Client: What is the target?

Consultant: A bacterial protein containing a polymerase nucleotidyl transferase domain. The site spans helices, strands and loops, mixing hydrophobic side chains with acidic and basic ones.

Client: The target sequence is: MHPEILRHRDAIAALCRRFGVTRLEVFGSAARGDDFDPARSDVDLLVEFEPGSQRDFAALVEFEEALETVFGRKVDVLERHVLMASHNYIRRRSILADARPFYTETRHAA

My starting binder, a nanobody, is: QVQLVESGGGLVQAGGSLRLSCAASGSDISKYRTGWYRQAPGKQRELVAAITSLGFIYYADSVKGRFTLSRDNAKNTVYLQMNSLKPEDTAVYYCNVYPSGSYWGQGTQVTVSS

Predicted complex (target, then binder):
Amino acid sequence: MHPEILRHRDAIAALCRRFGVTRLEVFGSAARGDDFDPARSDVDLLVEFEPGSQRDFAALVEFEEALETVFGRKVDVLERHVLMASHNYIRRRSILADARPFYTETRHAA
Amino acid sequence: QVQLVESGGGLVQAGGSLRLSCAASGSDISKYRTGWYRQAPGKQRELVAAITSLGFIYYADSVKGRFTLSRDNAKNTVYLQMNSLKPEDTAVYYCNVYPSGSYWGQGTQVTVSS
Repeated sequence: MHPEILRHRDAIAALCRRFGVTRLEVFGSAARGDDFDPARSDVDLLVEFEPGSQRDFAALVEFEEALETVFGRKVDVLERHVLMASHNYIRRRSILADARPFYTETRHAA
Repeated sequence: QVQLVESGGGLVQAGGSLRLSCAASGSDISKYRTGWYRQAPGKQRELVAAITSLGFIYYADSVKGRFTLSRDNAKNTVYLQMNSLKPEDTAVYYCNVYPSGSYWGQGTQVTVSS
């Protein structure tokens, strides 16, 4: 995973807790790190929200905008359930193969 | 600056169909999340259908199987084909382009009578 993405880990974790995110993964060039342009590349994120957390559009927009503020660049957020429902099998497999964990909600041994 | 013009709304009987159009200028919508939202009186605006910059399409559960979102990149336009319309689909329908501060059209009224 590219270092430019990693340096924001704590700020992103705080946003994820605030927005009820259970899992956030990075995919695409930011996850691979070999073809990520720190000056230009978008950050592609795969997100999972708490069950029963209402995923209204306003909350999703706020989350994406907050992520863009932290990363200082365009962020594309894809919900995991949308990816898993896709019939584009090759694209789905490619995204899942690239995906790298970035945030997972609080561990069970609290 | 992005400008969005919705059209295709109107009055239709239950079971009927409408096709909404959203013509965009000032931005290439194929690079952004683009979609349709609706707001009934006294309710919050809700997602109807959207296509991500990666080409994945979201539908609200209430419209799956009845509505189809499509995009014509040459015309910089997104469409919402609405079939099997129900009275509960009555709302103002808004086109939206995201990200970079979310751009919205002025809305088109869809009214479904029983």

Consultant: Numbering runs sequentially along each chain, not by an antibody scheme. None of these binders has been made or tested; structures and binding effects alike are predictions. Each mutant is compared with the parent, the best design so far.

Client: How do L54M and P99L affect the binder's affinity?

Consultant: No discernible effect is predicted, so the parent stays. In CDR2, M54 keeps leucine's contact with target F27 and adds D76 and a backbone hydrogen bond to R91. In CDR3, L99 loses proline's contact with target K74 and only grazes E68. Binder Y58 also loses a hydrogen bond, so gains and losses may cancel.

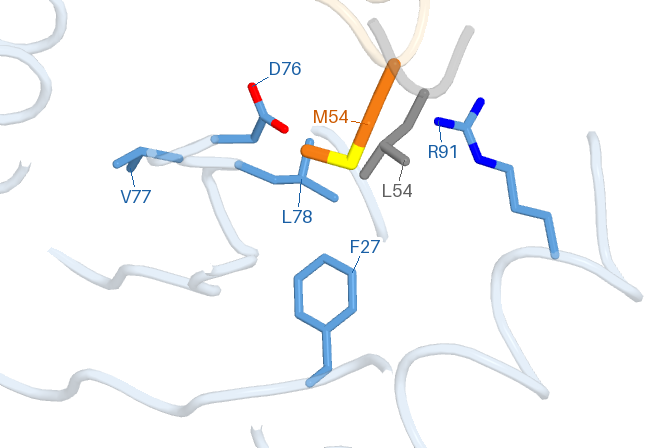
L54M near target F27, D76 and R91, with the old side chain gray, the new one orange and target residues blue. Only one of the repeated predictions is pictured each time, with dashes for its possible hydrogen bonds; only those that persist from model to model count as bonds in the text.

Client: Should I57D with Y58K be avoided?

Consultant: Yes, predicted binding drops, and no reliable pose emerges. Binder I57 only brushes target V82, but Y58 lies against E79 and V82 and hydrogen-bonds to the E79 backbone. Losing that ring, or bringing aspartate near an acidic patch, could be responsible.

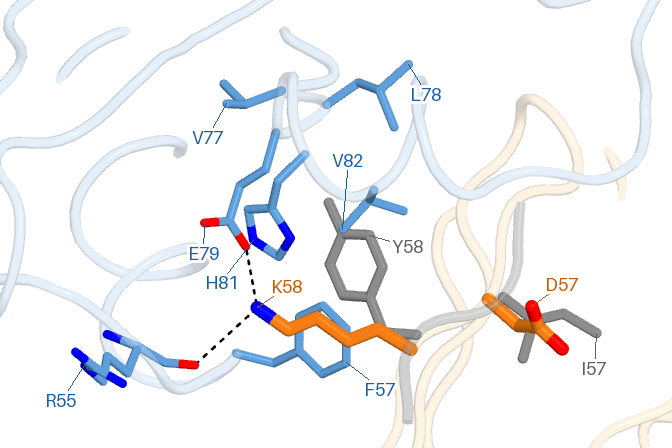
I57D and Y58K near target E79, H81 and V82.

Client: Do A50Y and T52V improve recognition of the target?

Consultant: Yes, modelled recognition improves, and this becomes the parent. Neither original CDR2 residue makes steady contact. Y50 now reaches target L60 and hydrogen-bonds to E79, while V52 skims V77 and L78. Binder Y58 trades its hydrogen bond for contact with target H81, and binder P99 leaves target K74. Tyrosine plausibly fills an empty space, though the replacements come together.

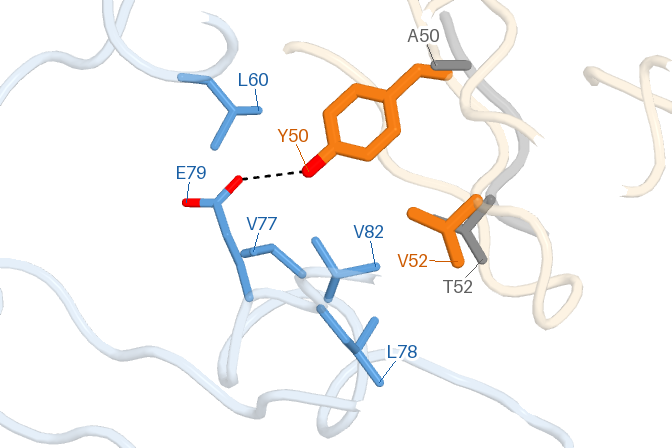
A50Y and T52V near target L60, V77, L78 and E79.

Client: Describe how the L54F, N96Q mutant binds compared with the parent.

Consultant: More weakly, by prediction. In the parent, L54 rests on target F27 and its backbone hydrogen-bonds to R91, while N96 in CDR3 touches target F57. The mutant has no dependable pose. A rigid ring may fit poorly at 54, but this pair cannot separate the causes.

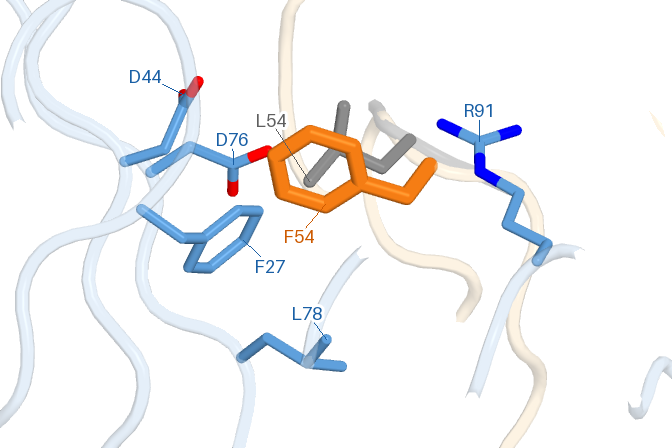
L54F near target F27, D76 and R91.

Client: Would the binder do better or worse after Y32R and Y98D?

Consultant: Worse, the prediction says, with no trustworthy pose. Y32 in CDR1 lies against target K74; Y98 in CDR3 covers target V61, E64 and E65 and hydrogen-bonds to E68. Each replacement puts a charge beside like charges, so repulsion is a reasonable guess.

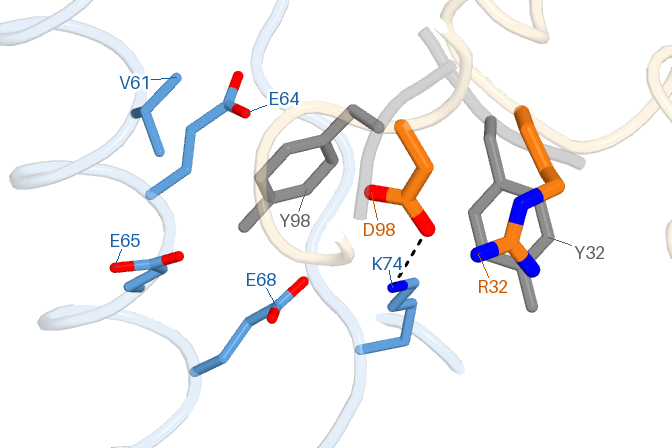
Y32R and Y98D near target E64, E65, E68 and K74.

Client: What does F56W do to affinity?

Consultant: Predicted affinity falls sharply. Binder F56, in CDR2, nestles among target L78, L83, S86, R91 and I95, a largely hydrophobic pocket. Tryptophan yields no convincing pose, suggesting that its double ring does not fit.

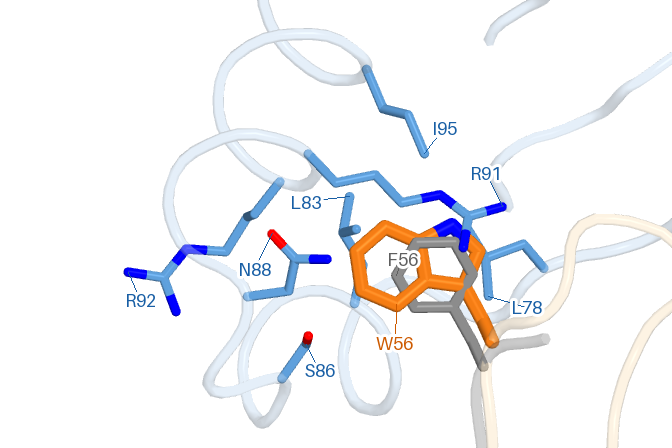
F56W near target L78, L83, S86, R91 and I95.

Client: Should I avoid Y50R with S100I?

Consultant: Yes, computed binding drops steeply and the pose becomes uncertain. Binder S100 hardly touches target E65, whereas Y50 engages both L60 and E79. Arginine could in principle pair with the glutamate, but may replace the ring poorly. Isoleucine could also contribute to the loss.

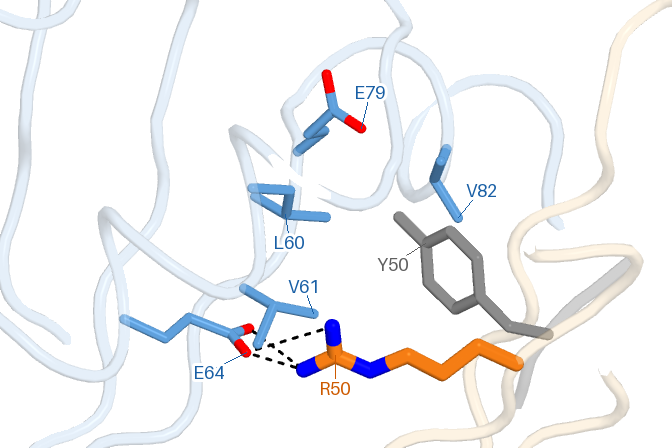
Y50R near target L60 and E79.

Client: Do F56Y and Y98H improve recognition?

Consultant: No, predicted recognition worsens. Binder Y56 keeps the pocket contacts and adds a hydrogen bond to target R91. H98 still covers target V61, E64 and E65 but loses the bond to E68. That loss, or the cost of burying a hydroxyl at 56, may outweigh the new bond.

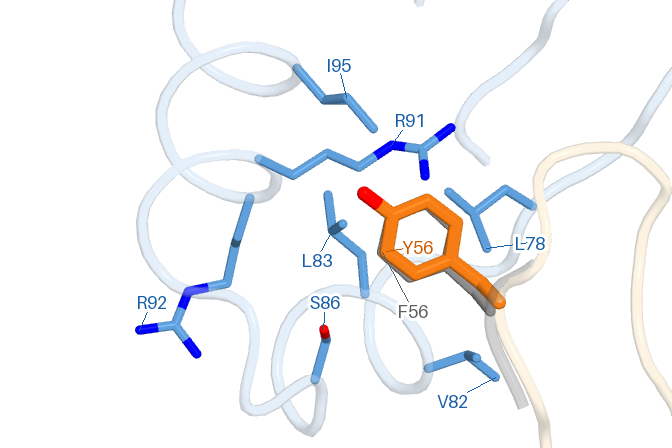
F56Y near target L78, L83, R91 and I95.

Client: How does the V52T, Y98R mutant compare with the parent?

Consultant: It is expected to bind about equally, so the parent stays. T52 skims target V77 and L78 just as valine does. R98 gives up contact with target E65 but forms salt bridges with E64 and E68, and binder L47 gains target F57. A positive charge seems an acceptable substitute beside this acidic helix.

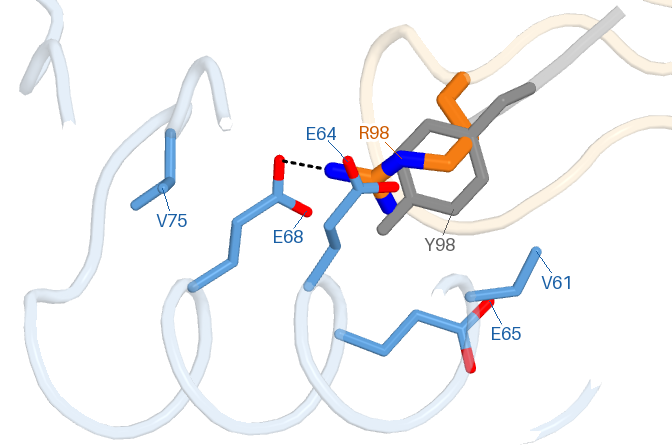
Y98R near target V61, E64, E65 and E68.

Client: Better or worse after Y50G and F56I?

Consultant: Much worse in the prediction, with no settled pose. Glycine has no side chain to reach target L60 or E79, and branched isoleucine is a different shape from the ring lying between target L78 and I95. Either loss could matter.

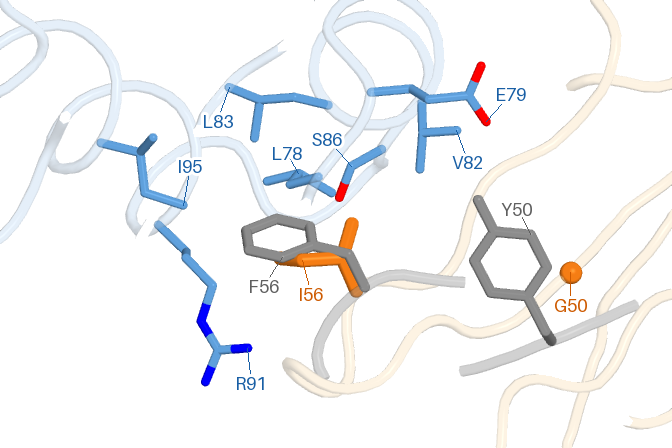
Y50G and F56I near target L78, E79, L83 and I95.

Client: Evaluate the effect of Y50A and P99S on affinity.

Consultant: Modelled affinity decreases, and the pose is unresolved. Binder P99 only grazes target E65 in this parent, so losing tyrosine's contacts with target L60 and E79 seems likelier to matter, although serine may also loosen CDR3.

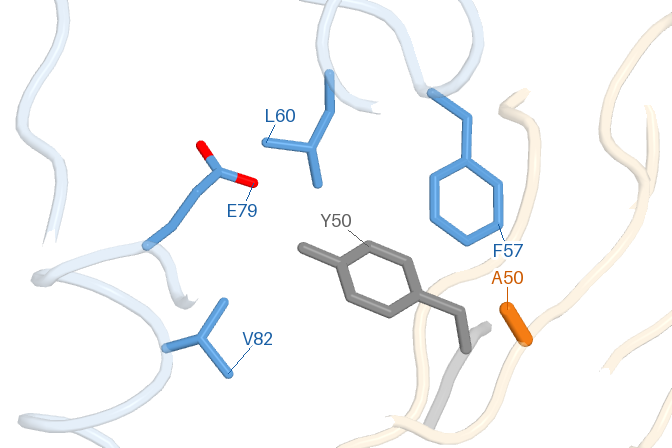
Y50A near target L60 and E79.

Client: Should F56Y with Y98G be avoided?

Consultant: Yes, predicted binding drops greatly, leaving no reliable pose. The hydroxyl returns to the pocket by target L78 and R91, while glycine removes the side chain covering target V61, E64 and E65. This fares worse than F56Y with Y98H, so in this setting a side chain at 98 appears useful.

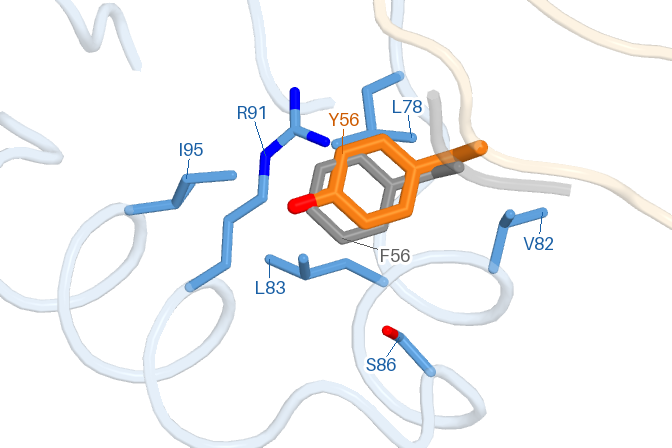
F56Y near target L78, L83, R91 and I95.

Client: Does L54N improve recognition?

Consultant: No, computed recognition is far poorer, with no credible pose. Leucine sits against target F27, and its bond to R91 uses only the backbone. Asparagine is similar in size but polar, so this spot probably needs a hydrophobic side chain, consistent with methionine being tolerated.

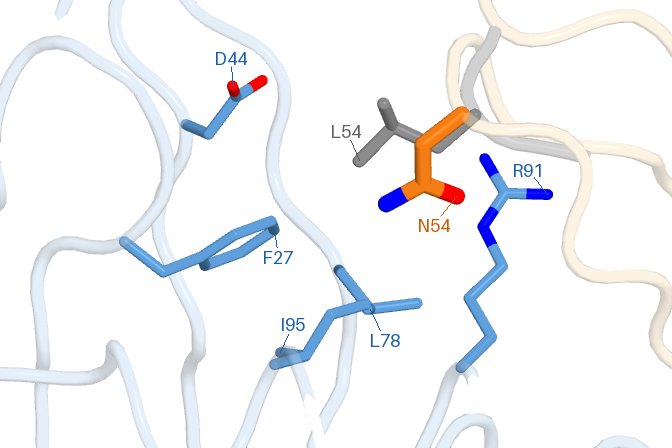
L54N near target F27, L78 and R91.

Client: How does the Y50A, S102G mutant bind relative to the parent?

Consultant: More weakly, according to the prediction, and without a clear pose. Binder S102 has no steady target contact, while alanine again removes the ring that meets target L60 and E79. Two losses sharing Y50A point toward the tyrosine.

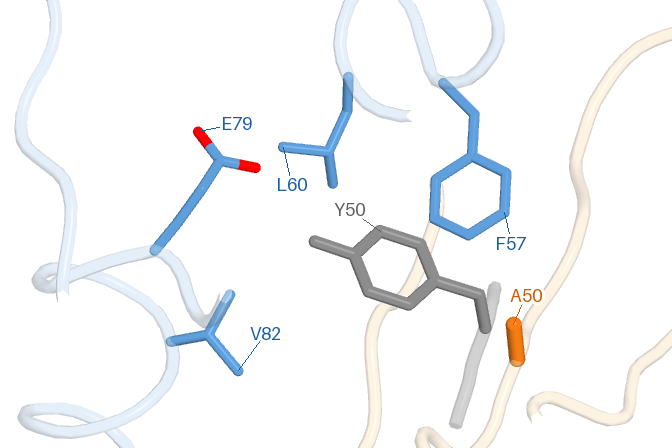
Y50A near target F57, L60 and E79.

Client: Would binding be better or worse after R33P and Y98G?

Consultant: Far better, by prediction, and this becomes the parent. In CDR1, R33 touches target F57 and L60, forms a salt bridge with E64 and hydrogen-bonds to the V77 backbone. P33 simply rests against F57 and E64. G98 loses tyrosine's bond to target E68 and only brushes F57, V61 and E65.

Elsewhere, binder Y50 gains target F57, binder L54 gains target D76, and the binder's S100 backbone hydrogen-bonds to target E65. Removing two bulky side chains may let the surfaces settle together. Since Y98G fares badly alongside F56Y, its value probably depends on context.

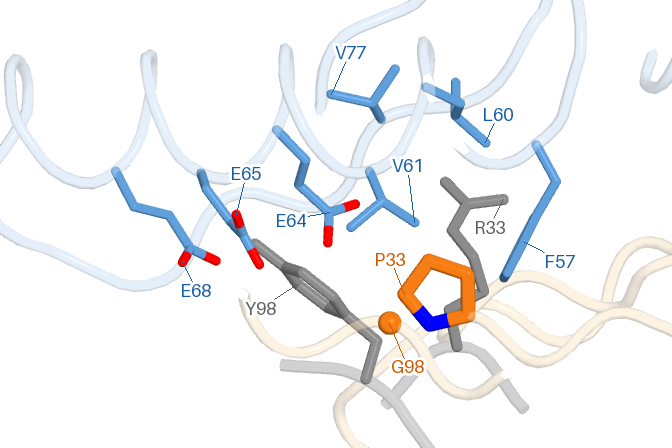
R33P and Y98G near target F57, V61, E64 and E65.

Client: What is the effect of N96Q alone on affinity?

Consultant: Predicted affinity increases, and this is the new parent. Both amides touch target F57, so the contacts do not explain the gain; glutamine's extra length may fit better. This casts suspicion on L54F in the earlier pair, although the parent has since changed.

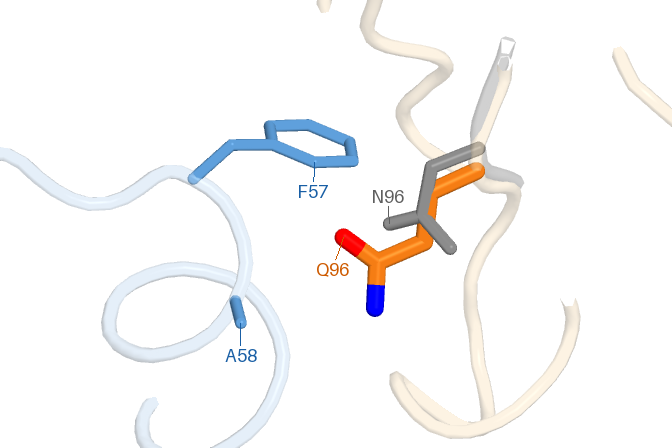
N96Q near target F57 and A58.

Client: Should Y32W with S100P be avoided?

Consultant: Yes, binding is expected to drop. W32 leaves tyrosine's partner, target K74, for E64 and E68. P100 still grazes target E65 but no longer V61, and binder L47 loses target F57. The bigger ring or the stiffer CDR3 may shift the fit.

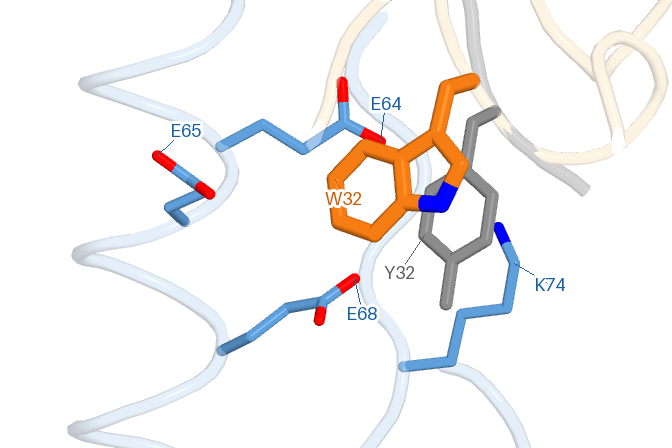
Y32W near target E64, E68 and K74.

Client: Do Y32T and T34G improve recognition?

Consultant: No, modelled recognition worsens greatly, and no firm pose remains. Threonine is probably too short to replace the ring against target K74. Binder T34 only brushes target F57, but glycine there could destabilize the base of CDR1.

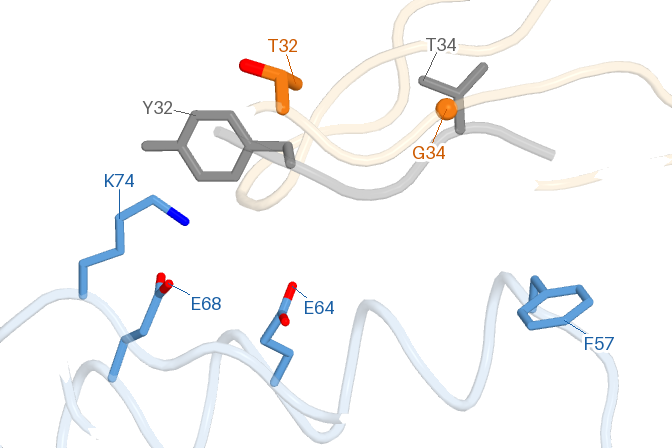
Y32T and T34G near target F57 and K74.

Client: Describe how the V52Y, G98N mutant compares with the parent.

Consultant: It is predicted to bind far more weakly. Where valine skims target V77 and L78, Y52 presses on L78, E79 and V82 and hydrogen-bonds to E79. N98 loses glycine's light touch on target V61. Meanwhile binder P33 leaves target F57, and framework Y37 loses hydrogen bonds to target D56 and the A58 backbone. The added bulk may lever that side of the interface away.

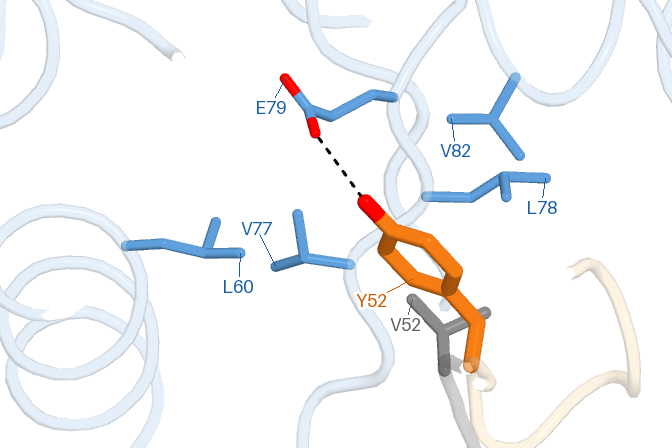
V52Y near target L78, E79 and V82.

Client: Which design is best overall?

Consultant: The one carrying R33P, A50Y, T52V, N96Q and Y98G. It is predicted to bind far better than the start, with moderate confidence in its interface.

Its sequence is: QVQLVESGGGLVQAGGSLRLSCAASGSDISKYPTGWYRQAPGKQRELVAYIVSLGFIYYADSVKGRFTLSRDNAKNTVYLQMNSLKPEDTAVYYCQVGPSGSYWGQGTQVTVSS

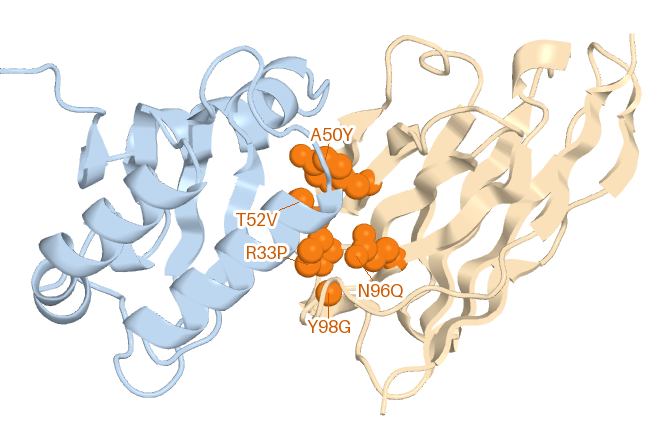
The final complex, with the target pale blue, the binder pale orange and side chains that differ from the start as orange spheres.

Client: What does this target want from a binder?

Consultant: The predictions favor a hydrophobic core in CDR2: phenylalanine at 56 in the target's L78, L83 and I95 pocket, leucine or perhaps methionine at 54 against target F27, and tyrosine at 50 spanning target F57, L60 and E79. Binder P33, Y37, L47 and Q96 also gather around target F57. At the edges, binder Y32 meets target K74, binder S53 bonds to target D76, and binder Y58 covers target H81 and V82.

They also favor a small residue at 52, and glycine at 98 when paired with proline at 33. They argue most clearly against tryptophan at 56 and asparagine at 54 and, from paired replacements, against removing the tyrosines at 32, 50 or 58. An extra hydrogen bond or salt bridge is no guarantee of better predicted binding; overall fit appears to matter more.